# Designing a minibinder for tRNA-uridine aminocarboxypropyltransferase

How can a small helical protein cover a surface where greasy and charged side chains lie close together? Burying a hydrophobic group is generally favorable, but taking a charge out of water has a cost. Our target, a tRNA-uridine aminocarboxypropyltransferase from Bdellovibrionota, poses this problem to a 76-residue minibinder.

Target sequence: MDSWKGLGYLLGMRNCHEYLTFKKQFNQQEFTPRKNCSICGFAKRTCYCHMLKPFDSKIIFVILIHKLEIDRKIATGRMSHLILKNSYLLPGHDYTNNETLNSLIIDPTNHCMVLYPGENSANLSIFTDEEIKAIVPKGKRLVVIVIDGTWATSRQTMRMSHNLEILPRISFTVNSPSNFRIRKQPNYECCSTVEAIHKTIELLKDSQGFNVESRAHDNLLNVFDFMVSNQISIMEQSQM

Starting binder: NEEEREELLRKALAMKELMREFLLEMAATDDSPAGDKKLHRGLNVYEELRKAIEKEADEETIKSIVSKFVEVLQSN

This is the structural model for those sequences.
């Protein structure tokens, strides 16, 4: 007896059409190959680990990866963490009591800011060089907290995480659509996590001591472009 | 045996993906305090399933976790 069919009904599906759609998807769903790369999560032929050139941005990036994104290999928070020295990848959805994050927030040598759009966010794109240099109080290290999730899950994370709610916010203006065509985005002003981190480093220039002219941070985009190109190629082949 | 383990893994991963779809829809359609509490409980069950799969838990354990998720969907 197939007890898994009974579990589909127990999931409280909203209507008969939804159940039939799930059953079709369940029967057609392909499984991840048994030996995907344990680091990046991709199969051998699409693994990007050979392209990683980790660098020190002189910024502590704390990447908050939503629980629903942990196993999604196309979520770019993991990719960013693999490239950013002195970064954290913290899974969750309510960070109020996260010990690692709170230890960074309460450290008096840190200045913590959340990369999050909104009317109460300092838009780095319109800042002068003097304003960029003044973002971080003298003698403190910049910690940038980034949320890796959909707009809906990111809004939930911000609502639930009271320690994040009180932190100052930074943002930037997106002038072109994201190159992340293989993932749903809320609007054309959104970008992937890896693109957002790259832009933040660009706009901060050398204000935190990173040599932006070295272009070491371009590895973030090079690895991202490789992953995107592979996914587009796979989708085009599966449609044949 | 290996065939039974592979079949359990396939089913568990399919159930995890279904849970993910439900949770994403809940997050997108209900940002009320009650909705956030329900989403929080659902996300904890999702994480429980994810960890159980990683630890190669048996079928009874996986079904128990799926049943917990059904309870979340049926709650207020």
């Amino acid at each position: 007896m197939d007890s898994w069919k009974g579990l589909g009904y127990l999931l409280g599906m909203r209507n008969c059409h939804e159940y039939l759609t799930f059953k079709k998807q369940f029967n057609q769903q392909e499984f991840t190959p048994r030996k995907n790369c344990s680091i990046c999560g991709f199969a051998k032929r699409t693994c990007y680990c050979h392209m990683l050139k980790p660098f020190d941005s002189k910024i502590i990036f704390v990447i908050l990866i939503h629980k629903l994104e942990i196993d999604r290999k196309i979520a770019t928070g993991r990719m960013s963490h693999l490239i950013l020295k002195n970064s954290y990848l913290l899974p969750g959805h309510d960070y109020t009591n996260n010990e690692t994050l709170n230890s960074l927030i309460i450290d008096p040598t840190n200045h913590c800011m959340v990369l999050y759009p909104g009317e109460n966010s300092a838009n780095l794109s319109i800042f002068t060089d003097e304003e960029i240099k003044a973002i971080v109080p003298k003698g403190k290290r910049l910690v940038v907290i980034v949320i890796d999730g959909t707009w809906a899950t990111s809004r939930q994370t911000m609502r639930m995480s009271h320690n994040l709610e009180i932190l100052p916010r930074i943002s930037f203006t997106v002038n072109s659509p994201s190159n992340f065509r293989i993932r749903k985005q809320p609007n054309y002003e959104c970008c992937s996590t890896v693109e957002a981190i790259h832009k933040t480093i660009e706009l901060l220039k050398d204000s935190q001591g990173f040599n932006v002219e070295s272009r070491a941070h371009d590895n973030l985009l090079n690895v991202f472009d490789f992953m995107v190109s592979n996914q587009i190629s796979i989708m085009e082949q599966s449609q044949m | 045996n290996e065939e039974e383990r592979e079949e359990l893994l396939r089913k568990a991963l399919a159930m995890k993906e279904l849970m993910r779809e439900f949770l994403l829809e809940m997050a997108a359609t209900d940002d009320s305090p009650a909705g956030d509490k329900k989403l929080h409980r659902g996300l904890n069950v999702y994480e429980e399933l994810r960890k159980a799969i990683e630890k190669e838990a048996d079928e009874e354990t996986i079904k128990s976790i799926v049943s917990k998720f059904v309870e979340v969907l049926q709650s207020n």

Every structure and outcome here comes from computer prediction, with no measurement of binding. Each trial makes substitutions in the incumbent, the best binder so far, and is judged against it.

1. What does p.Ser67Asp/p.Val70Leu do on helix 3, where Ser67 grazes target Leu7 and Val70 rests against target Leu10 and Leu11? Predicted affinity is about the same, and the incumbent stays. Neither new side chain holds a lasting contact, suggesting that the original contacts are dispensable.

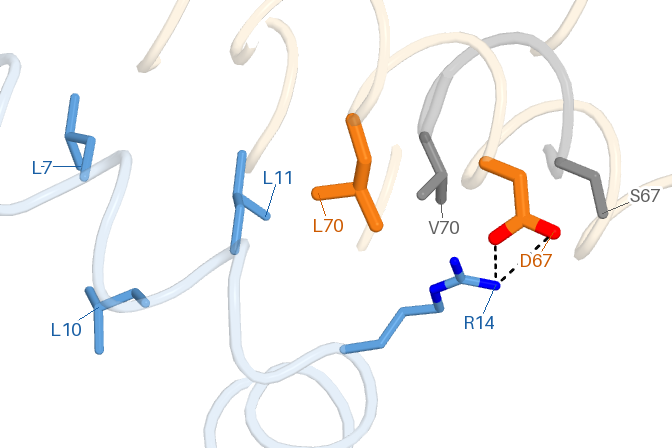
The p.Ser67Asp/p.Val70Leu substitutions, with old side chains gray, new ones orange, and target Leu7, Leu10, Leu11 and Arg14 blue. Each close-up shows one of several predicted models, with close polar atoms joined by dashes; the description keeps to bonds found in a majority of the models.

2. Glu54 on helix 2 has no settled partner on the target, so what follows from p.Glu54Lys? It is predicted to stabilize the complex and is carried forward. Lys54 has no partner either, but binder Glu17 and Arg50 gain salt bridges to target Arg72 and Asp71, respectively, and binder Glu59 meets target Trp4. The benefit may be indirect, through a changed balance of charge.

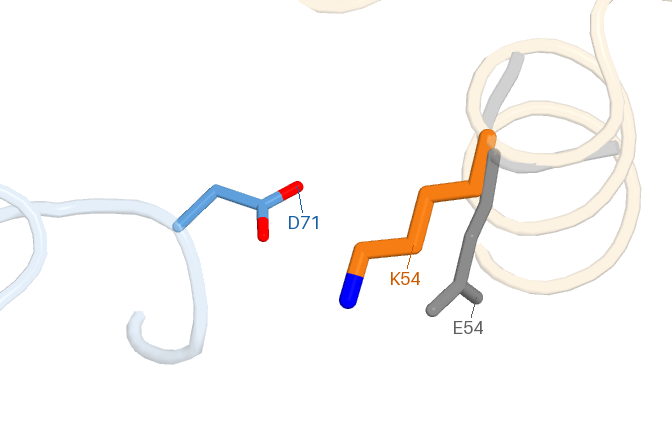
The p.Glu54Lys substitution, shown with target Asp71.

3. What happens with p.Ala27Glu, where helix 1 meets target Ala152? Predicted affinity is far lower, and the incumbent stands. The binder cannot be placed with confidence, so there are no new contacts to read. Plausibly, a spot that fits a methyl group cannot accept a larger, charged one.

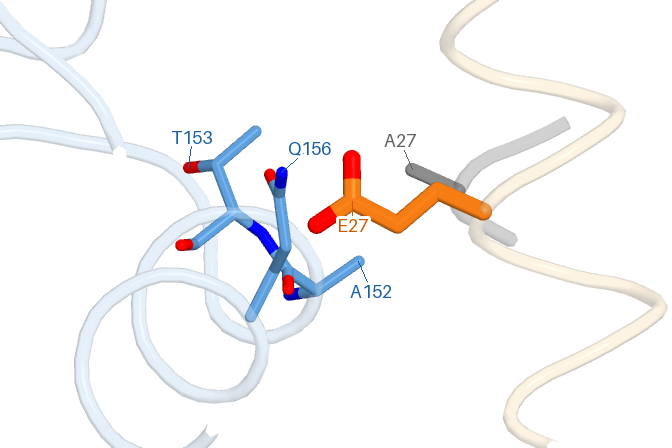
The p.Ala27Glu substitution with target Ala152, Thr153 and Gln156.

4. How does p.Arg10Ala/p.Leu43Phe fare, given that Arg10 touches target Phe31 and Leu43 nestles among target His66, Leu68 and His93? Predicted stability hardly moves, and neither substitution is kept. Ala10 touches target Lys23, while Phe43 retains the leucine's partners and adds target Gln156. There seems to be room for a ring, though the two effects could offset each other.

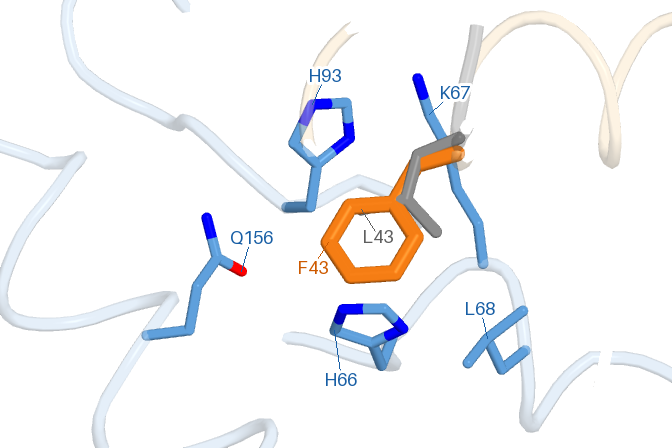
The p.Leu43Phe substitution with target His66, Leu68, His93 and Gln156.

5. What about p.Ala14Glu/p.Asp31Glu, when Ala14 on helix 1 lies against target Phe26 and Asp31, in a loop, just brushes target Arg159? Predicted affinity is higher, and both join the incumbent. Glu14 lies along target Phe22 and Phe26 and pairs with target Lys23, while Glu31 forms salt bridges with target Arg155 and Arg159. Reaching these positive charges probably helps, but neither substitution can be credited alone.

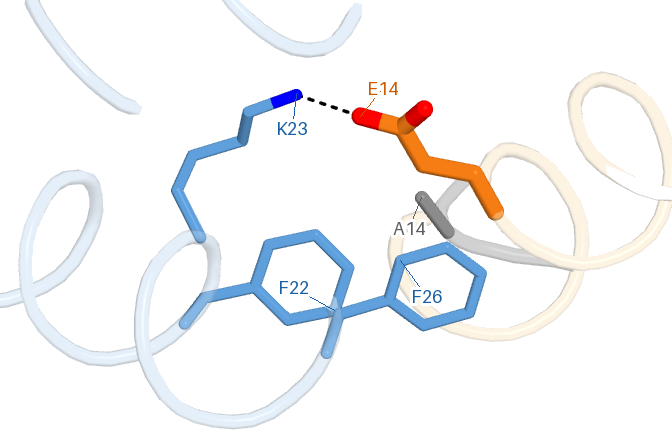
The p.Ala14Glu substitution with target Phe22, Lys23 and Phe26.

6. On helix 1, Leu9 touches target Phe31 and Pro33; what does p.Leu9Tyr change? The complex is predicted to be about as stable, so leucine stays. Tyr9 leans on target Arg34 instead, apparently an even trade.

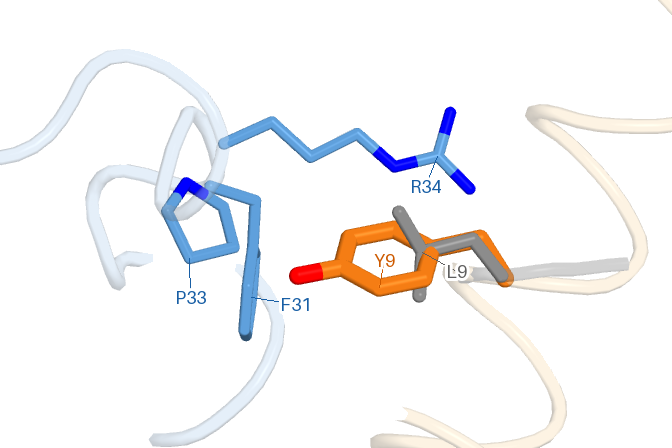
The p.Leu9Tyr substitution with target Phe31, Pro33 and Arg34.

7. Asp36 on helix 2 forms a salt bridge with target Arg159, so what comes of lengthening it by p.Asp36Glu? This is predicted to destabilize the complex greatly and is dropped. The bridge survives, while binder Arg10 shifts from target Phe31 to Phe26. The contacts do not explain so large a loss, though the extra methylene may disturb how the binder sits.

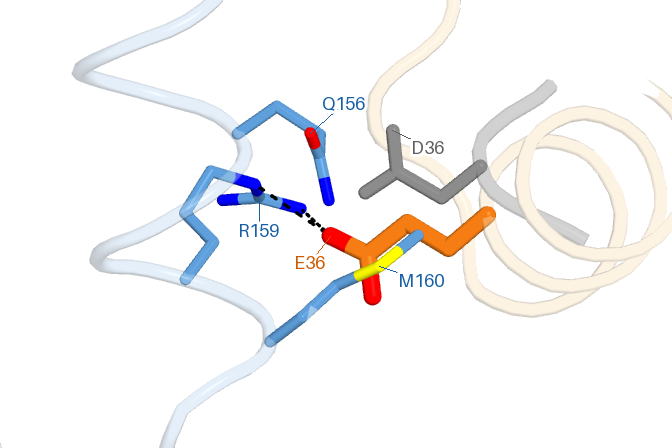
The p.Asp36Glu substitution with target Gln156, Arg159 and Met160.

8. And shortening an acid on the same helix, by p.Glu47Asp, where Glu47 only skims target Lys67 and Ile70? Predicted affinity is higher, giving a new incumbent. Asp47 settles against target Lys67, while binder Arg50 loses its salt bridge to target Asp71. The shorter acid may fit better beside the lysine, although no salt bridge appears between them.

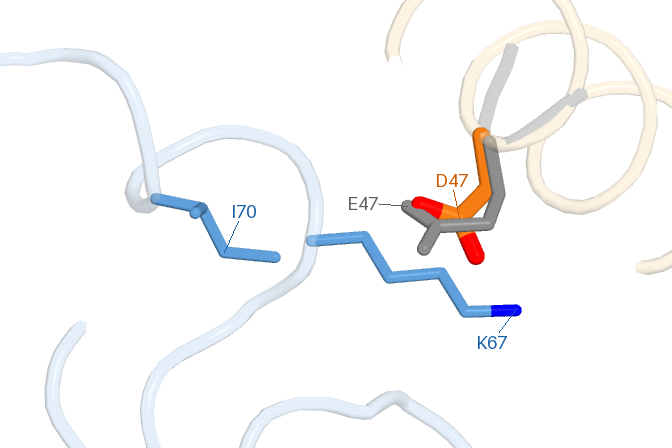
The p.Glu47Asp substitution with target Lys67 and Ile70.

9. Next door, Tyr46 lies against target Leu68; what should we expect from p.Tyr46Val? Predicted affinity falls sharply, and tyrosine stays. Val46 scarcely reaches that leucine, and binder Arg20 loses its salt bridge to target Glu69. Valine is probably too short to replace the ring, and its branching is less suited to a helix.

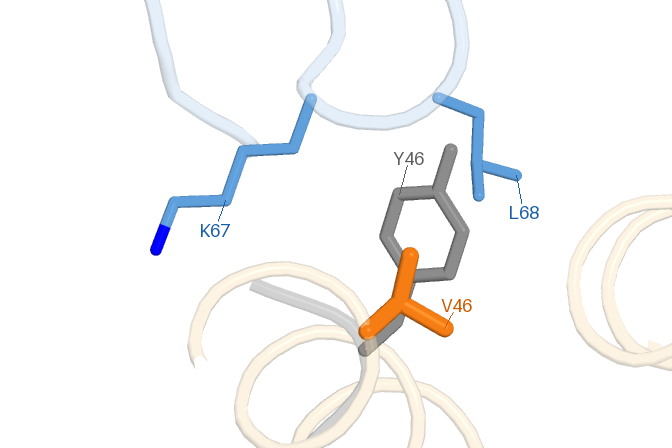
The p.Tyr46Val substitution with target Lys67 and Leu68.

10. What does the charge reversal p.Arg50Glu do where helix 2 contacts target Ile70 and Asp71? It is predicted to destabilize the complex severely and is discarded. Glu50 puts a negative charge near target Asp71, and binder Glu17 loses its bridge to target Arg72. Repulsion between the acids is a likely cause.

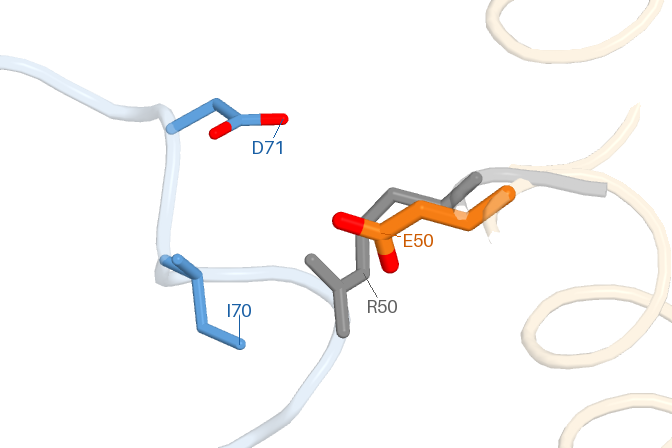
The p.Arg50Glu substitution with target Ile70 and Asp71.

11. Leu8 on helix 1 rests on target Trp4, so how does p.Leu8Lys fare? Predicted affinity is essentially level, and the incumbent remains. Lys8 finds no regular partner, while binder Asp47 gains a salt bridge to target Lys67. Either the leucine contributes little or changes elsewhere compensate.

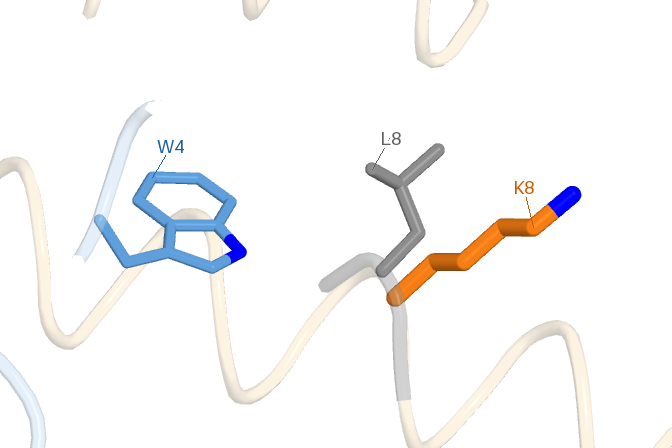
The p.Leu8Lys substitution with target Trp4.

12. What if p.Leu23Met exchanges one hydrophobic side chain for another where helix 1 covers target Leu68? Predicted affinity is lower, so leucine is retained. Met23 still touches that residue, but binder Leu18 and Phe22 both lose contact with target Leu7. The more flexible methionine may support the surrounding packing less well.

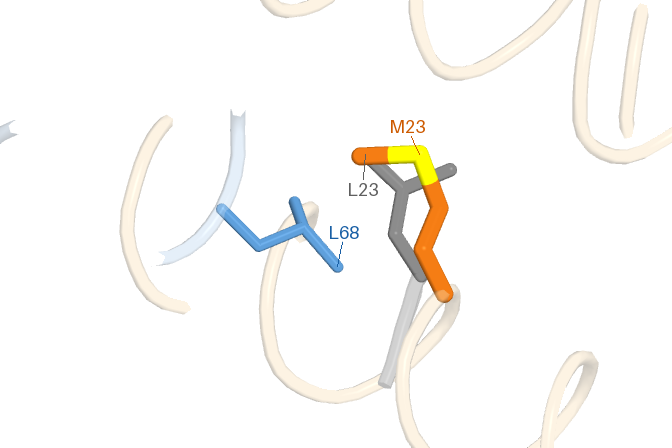
The p.Leu23Met substitution with target Leu68.

13. What follows from p.Asn44Thr/p.Lys63Asn, when Asn44 on helix 2 hydrogen-bonds to target Lys67 and Lys63 on helix 3 lies against target Trp4? The pair is predicted to destabilize the complex and is set aside. Thr44 makes no consistent contact, while Asn63 hydrogen-bonds to the tryptophan. Losing the bond to the lysine may be responsible, but the trial cannot separate the two substitutions.

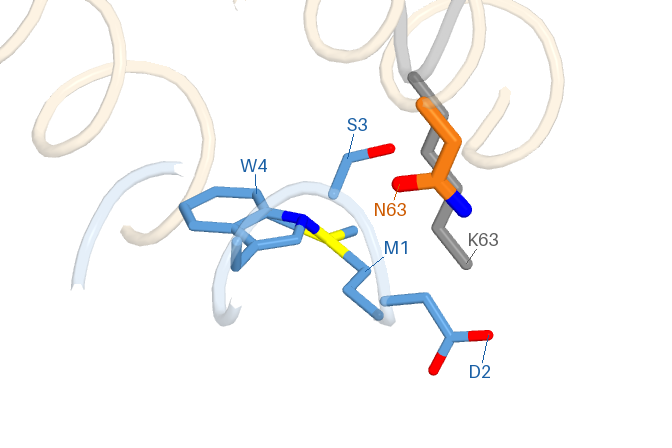
The p.Lys63Asn substitution with target Met1, Asp2, Ser3 and Trp4.

14. What about p.Arg10Gln/p.Arg20Pro on helix 1? Arg10 touches target Phe31, while Arg20 lies against target Leu68 and Arg72, hydrogen-bonds to that leucine's backbone and pairs with target Glu69. Predicted affinity is far lower, and neither is kept. Gln10 loses touch with the target, and Pro20 retains only packing against the leucine. Proline is the likelier cause, since it removes polar contacts and disrupts helices, though it is not tested alone.

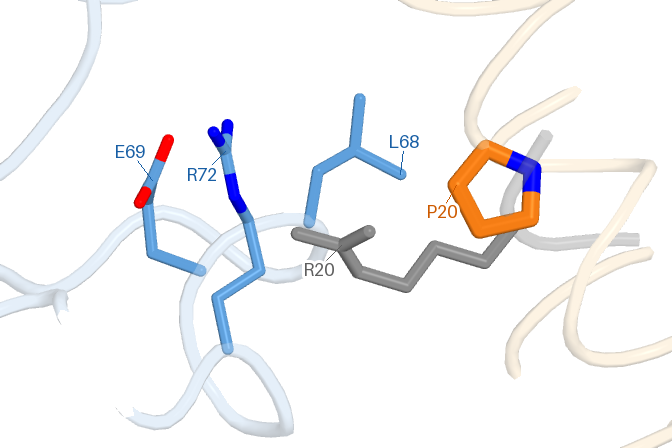
The p.Arg20Pro substitution with target Leu68, Glu69 and Arg72.

15. Glu17 on helix 1 touches target Phe22 and Phe26 and bridges to target Arg72; what does p.Glu17Tyr bring? There is little change in predicted stability, and glutamate stays. Tyr17 instead contacts target Lys23, Glu30 and Phe31, and binder Arg10 and Glu14 also change partners. New packing may make up for the lost salt bridge.

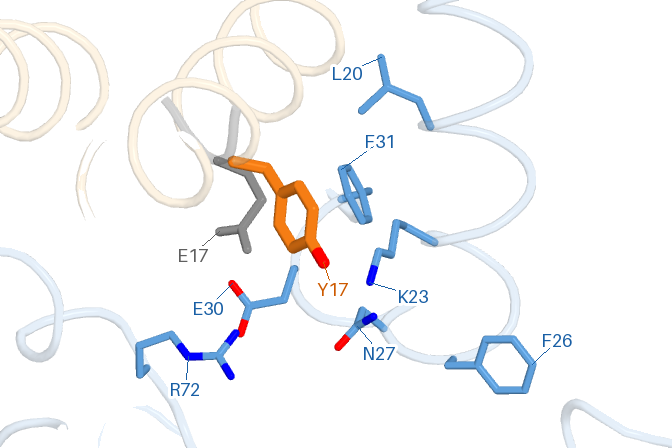
The p.Glu17Tyr substitution with target Lys23, Phe26, Glu30, Phe31 and Arg72.

16. How does p.Ile62Leu/p.Lys63Met fare on helix 3, where both original residues touch target Trp4? Predicted affinity is much the same, leaving the incumbent in place. Both replacements keep that contact, and Met63 adds target Ser3 and Leu7. Binder Met15, Leu18 and Met19 lose contact with that leucine, so packing seems merely redistributed.

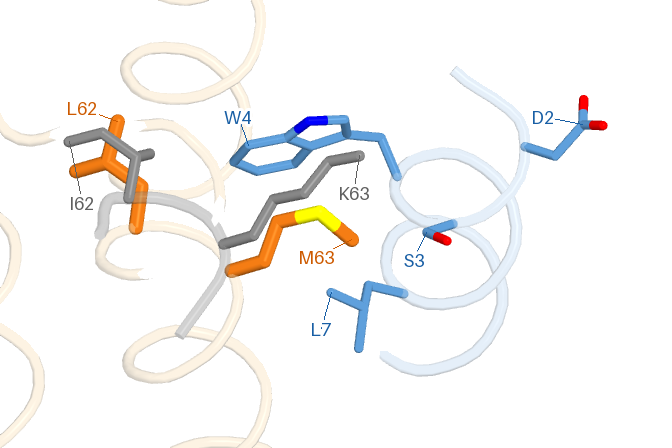
The p.Ile62Leu/p.Lys63Met substitutions with target Asp2, Ser3, Trp4 and Leu7.

17. Binder Asn44 hydrogen-bonds to target Lys67, so what happens when p.Asn44Asp gives it a charge? The substitution is predicted to destabilize the complex and is not kept. Asp44 does form a salt bridge with the lysine, so the contacts alone do not explain the loss. Perhaps the bridge fails to repay the cost of desolvating an acid near binder Asp47.

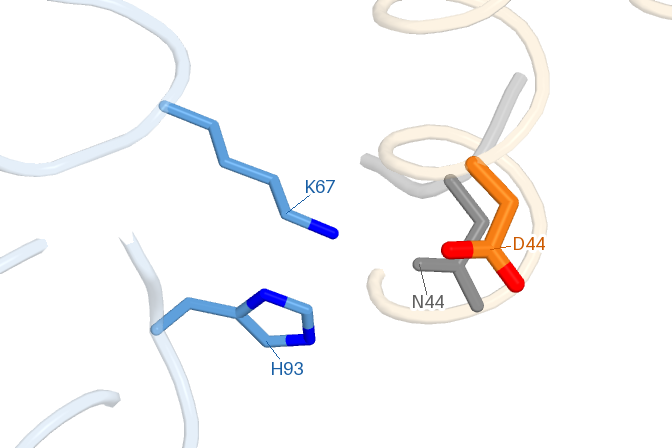
The p.Asn44Asp substitution with target Lys67 and His93.

The best design is therefore the incumbent from trial 8, carrying p.Ala14Glu/p.Asp31Glu/p.Glu47Asp/p.Glu54Lys. Its interface is modelled with confidence, and its predicted affinity is far higher than that of the starting binder.

Final binder: NEEEREELLRKALEMKELMREFLLEMAATDESPAGDKKLHRGLNVYDELRKAIKKEADEETIKSIVSKFVEVLQSN

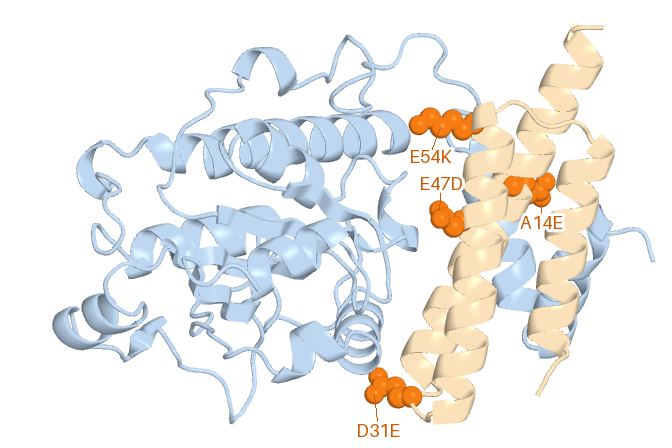
The final complex, with the target pale blue, the binder pale orange and the substituted side chains as orange spheres.

What, then, does this target want? The predictions favor enclosing target Leu68 with binder Leu23, Leu24, Tyr46 and a large hydrophobic residue at position 43. Around these, they favor binder Arg20 pairing with target Glu69, Arg50 beside target Asp71, and a neutral Asn44 and short Asp47 at target Lys67. They also favor binder Glu14 and Glu31, tested only together, reaching target Lys23 and the Arg155/Arg159 pair, along with binder Asp36 at target Arg159 and binder Lys54 outside the contact surface. Binder helices 1 and 3 cover target Trp4 and Leu7, where the packing appears more adaptable.

The predictions argue against a large acid at binder position 27, a longer acid at 36, negative charge at 44 or 50, methionine at 23, a small side chain at 46 and, probably, proline at 20. Side-chain length and shape seem to matter alongside charge, since predicted affinity can fall even when a salt bridge is kept or gained.